# Side-chain changes in a minibinder against a Planctomycetota histidine kinase

The binder covered a largely helical surface of a Planctomycetota histidine kinase, where leucine, isoleucine and aromatic side chains were bordered by charged residues and a loop. All structures and binding effects described here were computed, and none was measured.

Target sequence: MTPPSSDSHSRTDDRARDAARHQAAMDEVQGQYEELAELAGSLAHEIKNPLSIIHMNIELLSEDLVEMDTSASRRCLPRVDMVRDQCERMESLLRDFLRYARLRHIDLVSGSLNDQVQQVLSVYQAQADLQKVDLQQYLDPDLPSIRLHSDSLQSALMNLVKNALEAMPDGGQLWARTYSNRNGVCMDLIDTGSGVDDNTVLHMFEPFYSTKDGGSGLGLPTARKIIEAHGGRISVQSELNRGTKFSLQFPVPPRLG

Starting binder sequence: MDFKDLRDKTADELLAEFRKASGGKEDYVEELRRIHDAFEPEEQEEFKNIIRFFAALFSRLNQ

Structure prediction before any mutation:
């Protein structure tokens, strides 16, 4: 008496073993990135400690110079202000870097891209007004929901809007548009700023690439990592002295049956 | 030291710059090397970005 063929059970067992091996490999890579994130956090602490001491003493010195109120002490205050500004800039660089380094697992929920765009643009409205930037939004009122994490997506959008405003120090126009098509849910951010050359377009999403003094070069790379963590894609079109267009694409979530 | 001055360096060169800029943090140097070597080559470039960042940042603190 010969048992029936085991090929169907063997294929099912092989698929289960392959899935288990894939999951174990993913867990190991995740563990390596978590160890890396912990080391980066420890190193950030090593920098933040002396930086906080410098910042605190600069605040104390500022208070003493204000109380002293001599011509000599008043001449010192701009130098104290410069040091304080550098402390704050370095703290921002550390924050940007830790955000960049930790973007591997974010929890996505169904949400409105339009709501995120509106919130980010409202944050920058006053700055746009001061710079004489005409800020316009053309959002599709019937835009499908996407899977998103509000805080991280807003951070990515803020990096893009900040980049656009910095390209228009003497005014201009900034458009935000949302729409849907075959590629999913899309957003364009278009400015009439200085633009960038072709070499910069090739490198602008590389970490630490910056043409600005004091820039970390992490804003655009962080924005790209966040958009990719949402399953999306970012692209850029730019021409020197004409402006820049960032284009974002996000998948529409599958319907649950 | 500018971040772009570190773009094309090897991991050994980056660790040397980090050691110099940080005042010799040897425990961190050895752990950074260990973790770098545990990654596959295509992922090692992302790890080098961490070394670049801290080498440049410690260098700014010492100016």

The 63-residue binder met this surface mainly through helices 3 and 4. Each variant carried one binder mutation and was compared with the running best, initially the starting design.

1. Taken on its own, F53I was predicted to disfavor binding. In helix 4, F53 had rested against target L93, L94, F97 and F208, whereas the isoleucine variant could not be placed reliably. A shorter, branched side chain probably could not fill this hydrophobic site as the ring had.

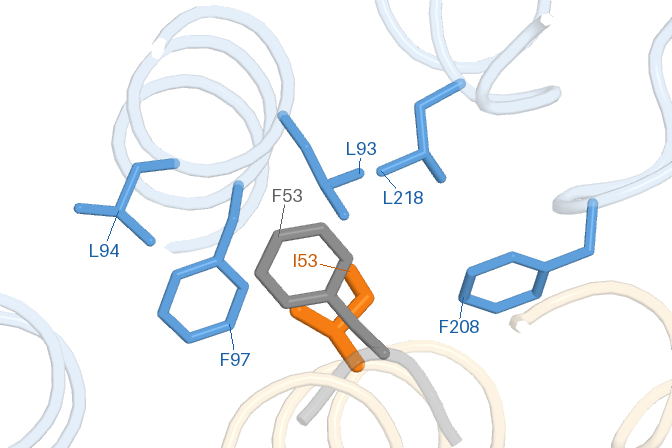
F53I beside target L93, L94, F97 and F208, with the old side chain in gray, the new one in orange and target residues in blue. Dashes in these pictures mark polar contacts in a single prediction; a bond that most other predictions lack is treated as absent in the text.

2. Per the model, binding after I35V moved neither up nor down. In helix 3, I35 had packed against target E35 and L39, which the shorter valine only grazed, and binder E46 lost its packing against target Y100. These contacts seemed to matter little, and isoleucine was retained.

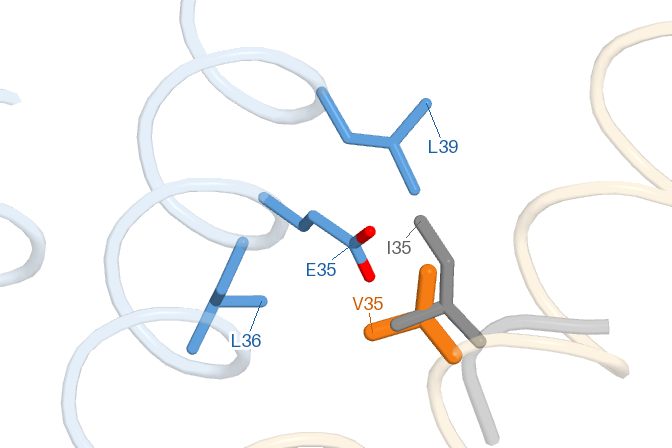
I35V beside target E35, L36 and L39.

3. When F54T was introduced into the running best, predicted binding declined. F54 in helix 4 had contacted target A40, L43, A44, I47 and F97, and the threonine variant had no dependable bound arrangement. A small polar residue was probably a poor substitute on so nonpolar a surface.

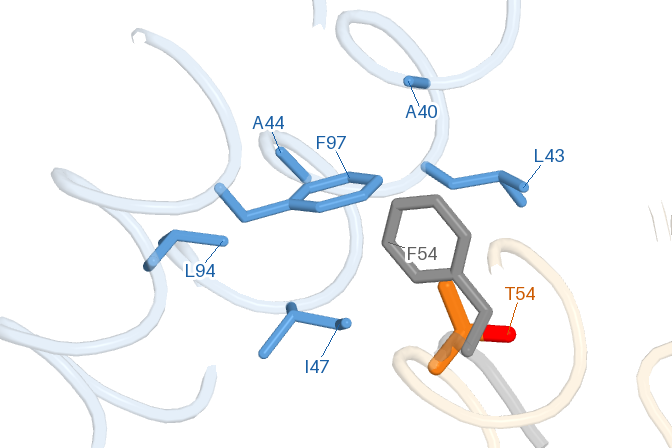
F54T among target A40, L43, A44, I47, L94 and F97.

4. On its own, L57M appeared in the model to favor binding strongly. Methionine kept this helix 4 position's contacts with target I47 and M90 and also reached L93. Binder R7, F58 and L61 gained packing against target Y209, E46 and P50, respectively. The longer, flexible chain may have let the whole binder settle more closely, and this variant became the running best.

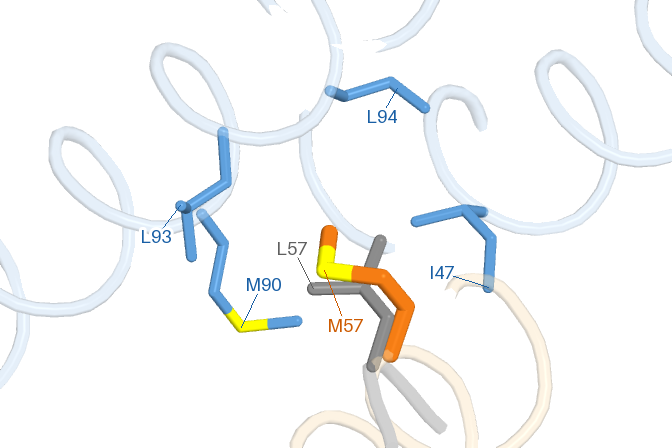
L57M beside target I47, M90, L93 and L94.

5. Modelled binding after L32F moved downward relative to the running best. The ring kept the helix 3 leucine's contacts with target L39 and L43 and added L36, but binder F58 and L61 lost their packing against target E46 and P50. Extra bulk here may have disturbed the seating of helix 4.

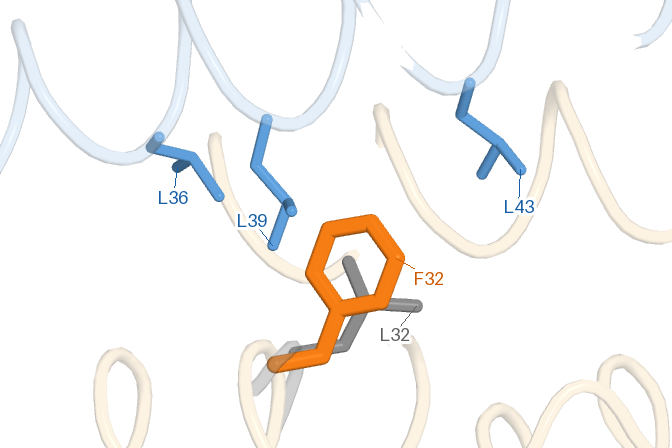
L32F beside target L36, L39 and L43.

6. When I35L was introduced, predicted binding held steady. In the running best, I35 touched target E35, L36 and L39, while leucine kept only E35 and L36. The contact with target L39 again seemed dispensable, and the mutation was not carried forward.

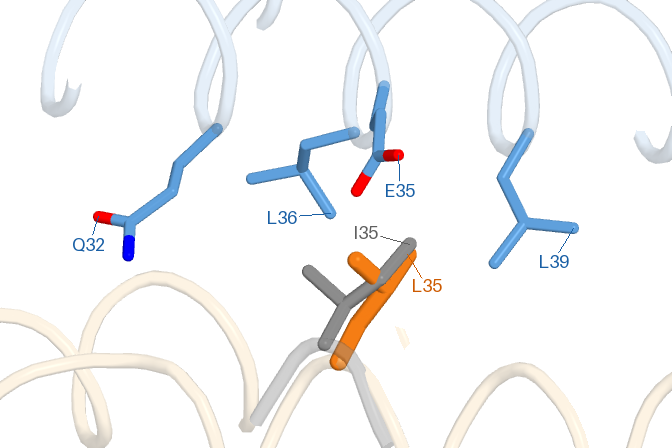
I35L beside target Q32, E35, L36 and L39.

7. Taken alone, R34M was predicted to disfavor binding. R34 in helix 3 had formed a salt bridge with target E35, whereas the uncharged methionine made no lasting target contact. Binder R7 also lost its packing against target Y209. Removal of the charge pair was the likeliest cause of the decline.

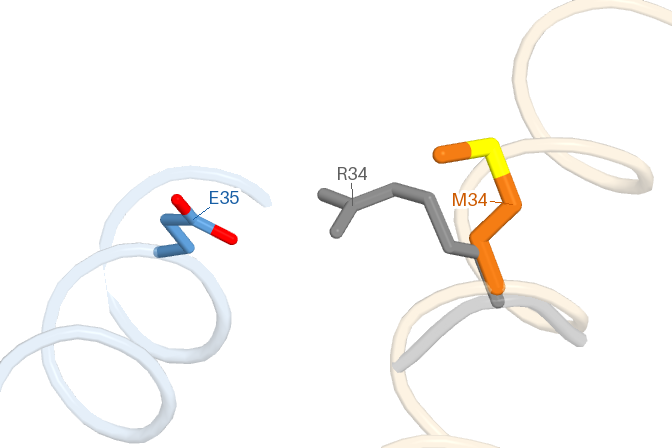
R34M beside target E35.

8. Per the model, binding after F47V moved upward. Both side chains packed against target L36 from helix 4. Binder F54 gained contact with target L94, while binder R7 and E46 lost packing against target Y209 and Y100. The smaller residue may have let the helix sit better, although these mixed changes did not establish a cause. V47 joined M57 in the running best.

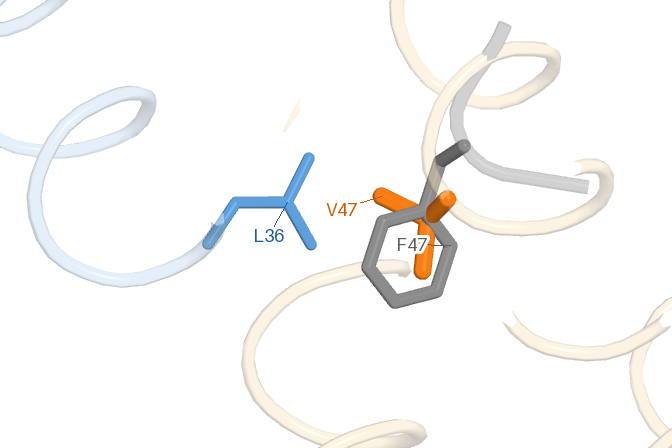
F47V beside target L36.

9. With F3Y introduced into the running best, computed binding held steady. F3 in helix 1 had touched target L93 and F208, and tyrosine kept only F208. An aromatic ring against that loop residue may have been sufficient, and phenylalanine stayed in place.

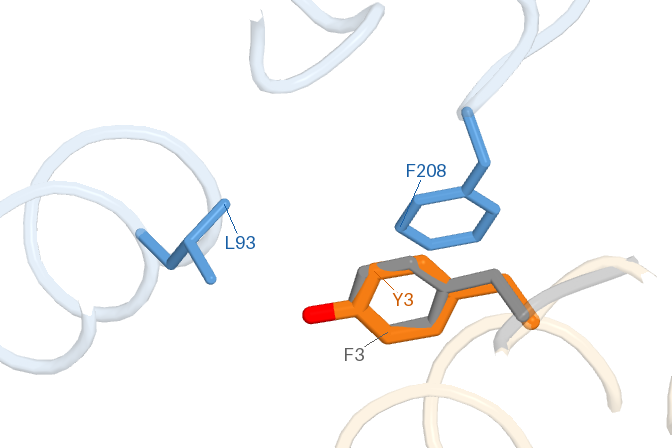
F3Y beside target L93 and F208.

10. By itself, F53Y was predicted to disfavor binding strongly. Tyrosine still packed against target L94, F97 and F208 and formed hydrogen bonds to the backbone of L93 and L94, but it no longer packed against L93. Binder F54 lost target L94, while binder R7 and I50 gained target Y209 and A40. The hydrogen bonds probably failed to repay the cost of burying a hydroxyl. Together with F53I, this suggested a site suited to a wholly nonpolar ring.

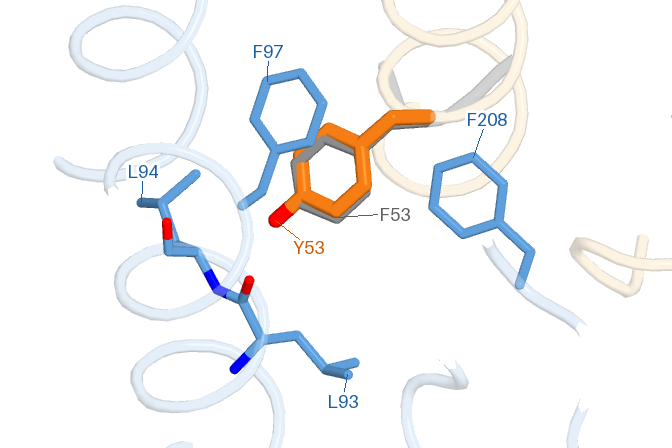
F53Y among target L93, L94, F97 and F208.

11. Modelled binding after A56V moved upward. Neither alanine nor valine made a stable target contact from this helix 4 position, so direct packing did not explain the gain. Binder R60, however, no longer lay close to target R89, which may have eased repulsion between their positive charges. V56 was carried forward.

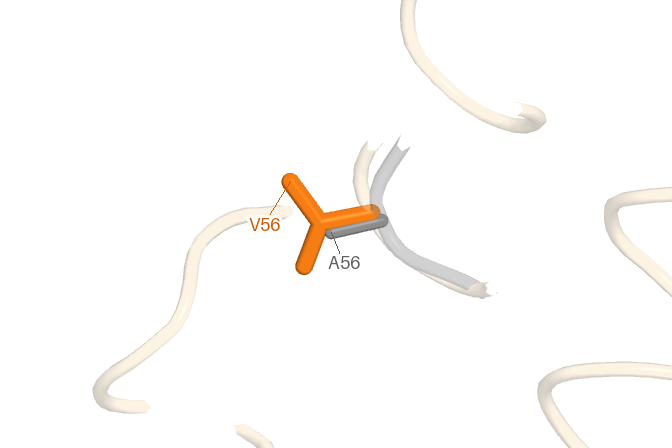
A56V, with no target residue near enough to be drawn.

12. When F39I was introduced, predicted binding stayed about the same. From the loop between helices 3 and 4, F39 had covered target Q32, Y33 and L36, while isoleucine reached only Y33. The ring's wider coverage seemed to add little, and the running best was unchanged.

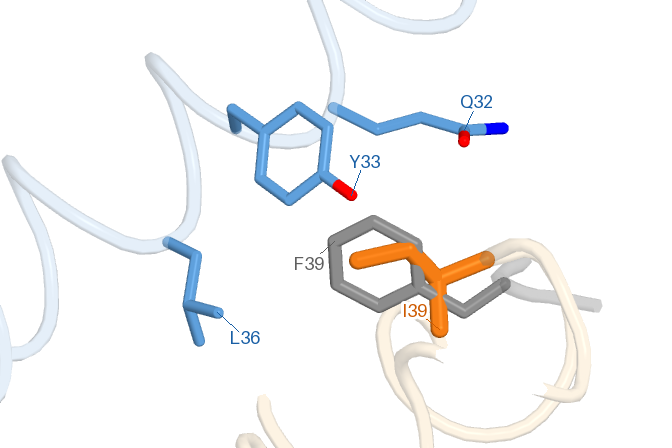
F39I beside target Q32, Y33 and L36.

13. Taken on its own, E43R appeared binding-neutral in the model. The helix 4 glutamate had only brushed target V29 and Y33, and the longer arginine packed against both. Closer contact and reversed charge brought no evident net benefit, so glutamate was retained.

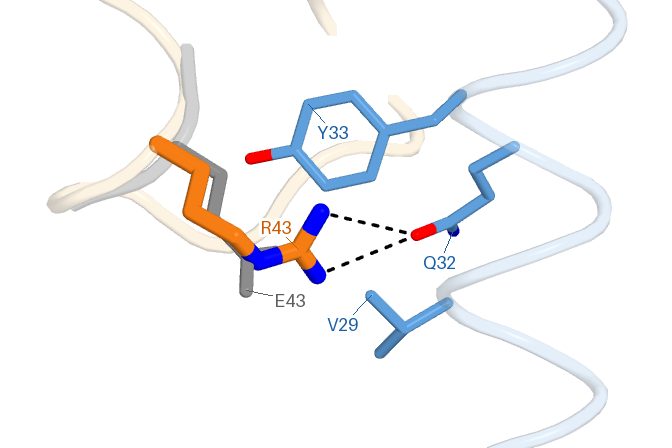
E43R beside target V29, Q32 and Y33.

14. Per the model, binding after I35V, now tested alongside V47, V56 and M57, moved neither up nor down. Isoleucine and valine both packed against target E35 and L36. The position had tolerated each aliphatic side chain tried, and I35 remained.

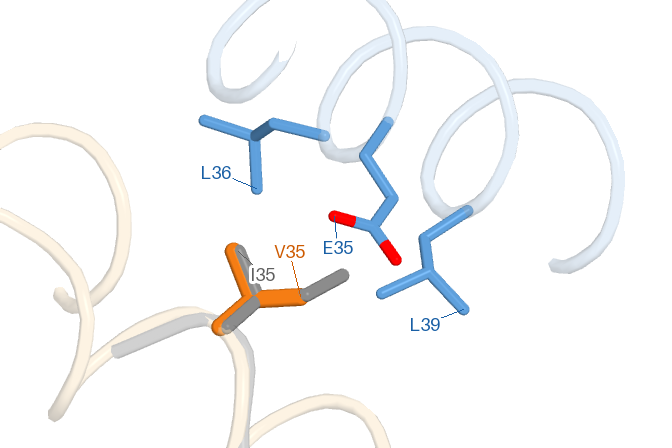
I35V with target E35, L36 and L39.

15. When F39N was introduced into the running best, computed binding held steady. Asparagine gave up the ring's packing against target Q32, Y33 and L36 and only grazed Q32, while binder F54 gained contact with target F97. As with F39I, this loop position seemed to contribute little, and the mutation was not kept.

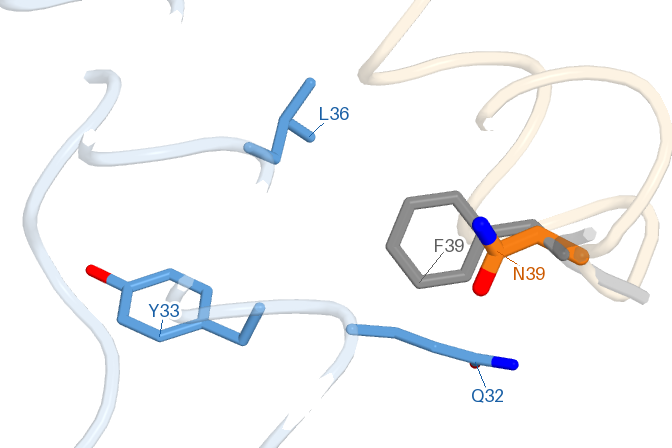
F39N beside target Q32, Y33 and L36.

The best design overall combined F47V, A56V and L57M. Its interface was modelled with confidence, and it was predicted to bind far better than the starting design.

Final binder sequence: MDFKDLRDKTADELLAEFRKASGGKEDYVEELRRIHDAFEPEEQEEVKNIIRFFAVMFSRLNQ

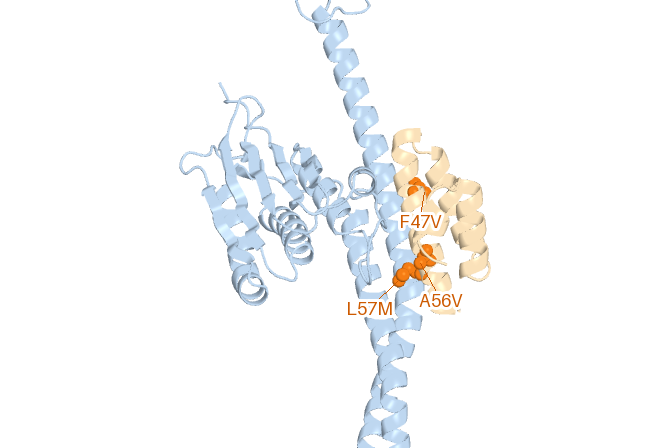
The whole final complex, with the target in pale blue, the binder in pale orange and the side chains changed by F47V, A56V and L57M as orange spheres.

The predictions favored a binder anchored by the nonpolar face of helix 4. Phenylalanine suited position 53, against target L93, L94, F97 and F208, and position 54, against target A40, L43, A44 and I47. Flexible methionine at 57, spanning target I47, M90 and L93, gave the largest predicted gain. Valine was preferred to phenylalanine at 47 and to alanine at 56, possibly through indirect effects. In helix 3, arginine was favored at 34, opposite target E35. Binder R7, K25 and Y28 also made polar contacts, but their importance was not tested.

Binder positions 3, 35, 39 and 43 tolerated the substitutions tried. The predictions argued against isoleucine or a hydroxyl-bearing ring at 53, a small polar residue at 54, aromatic bulk at 32 and loss of the positive charge at 34.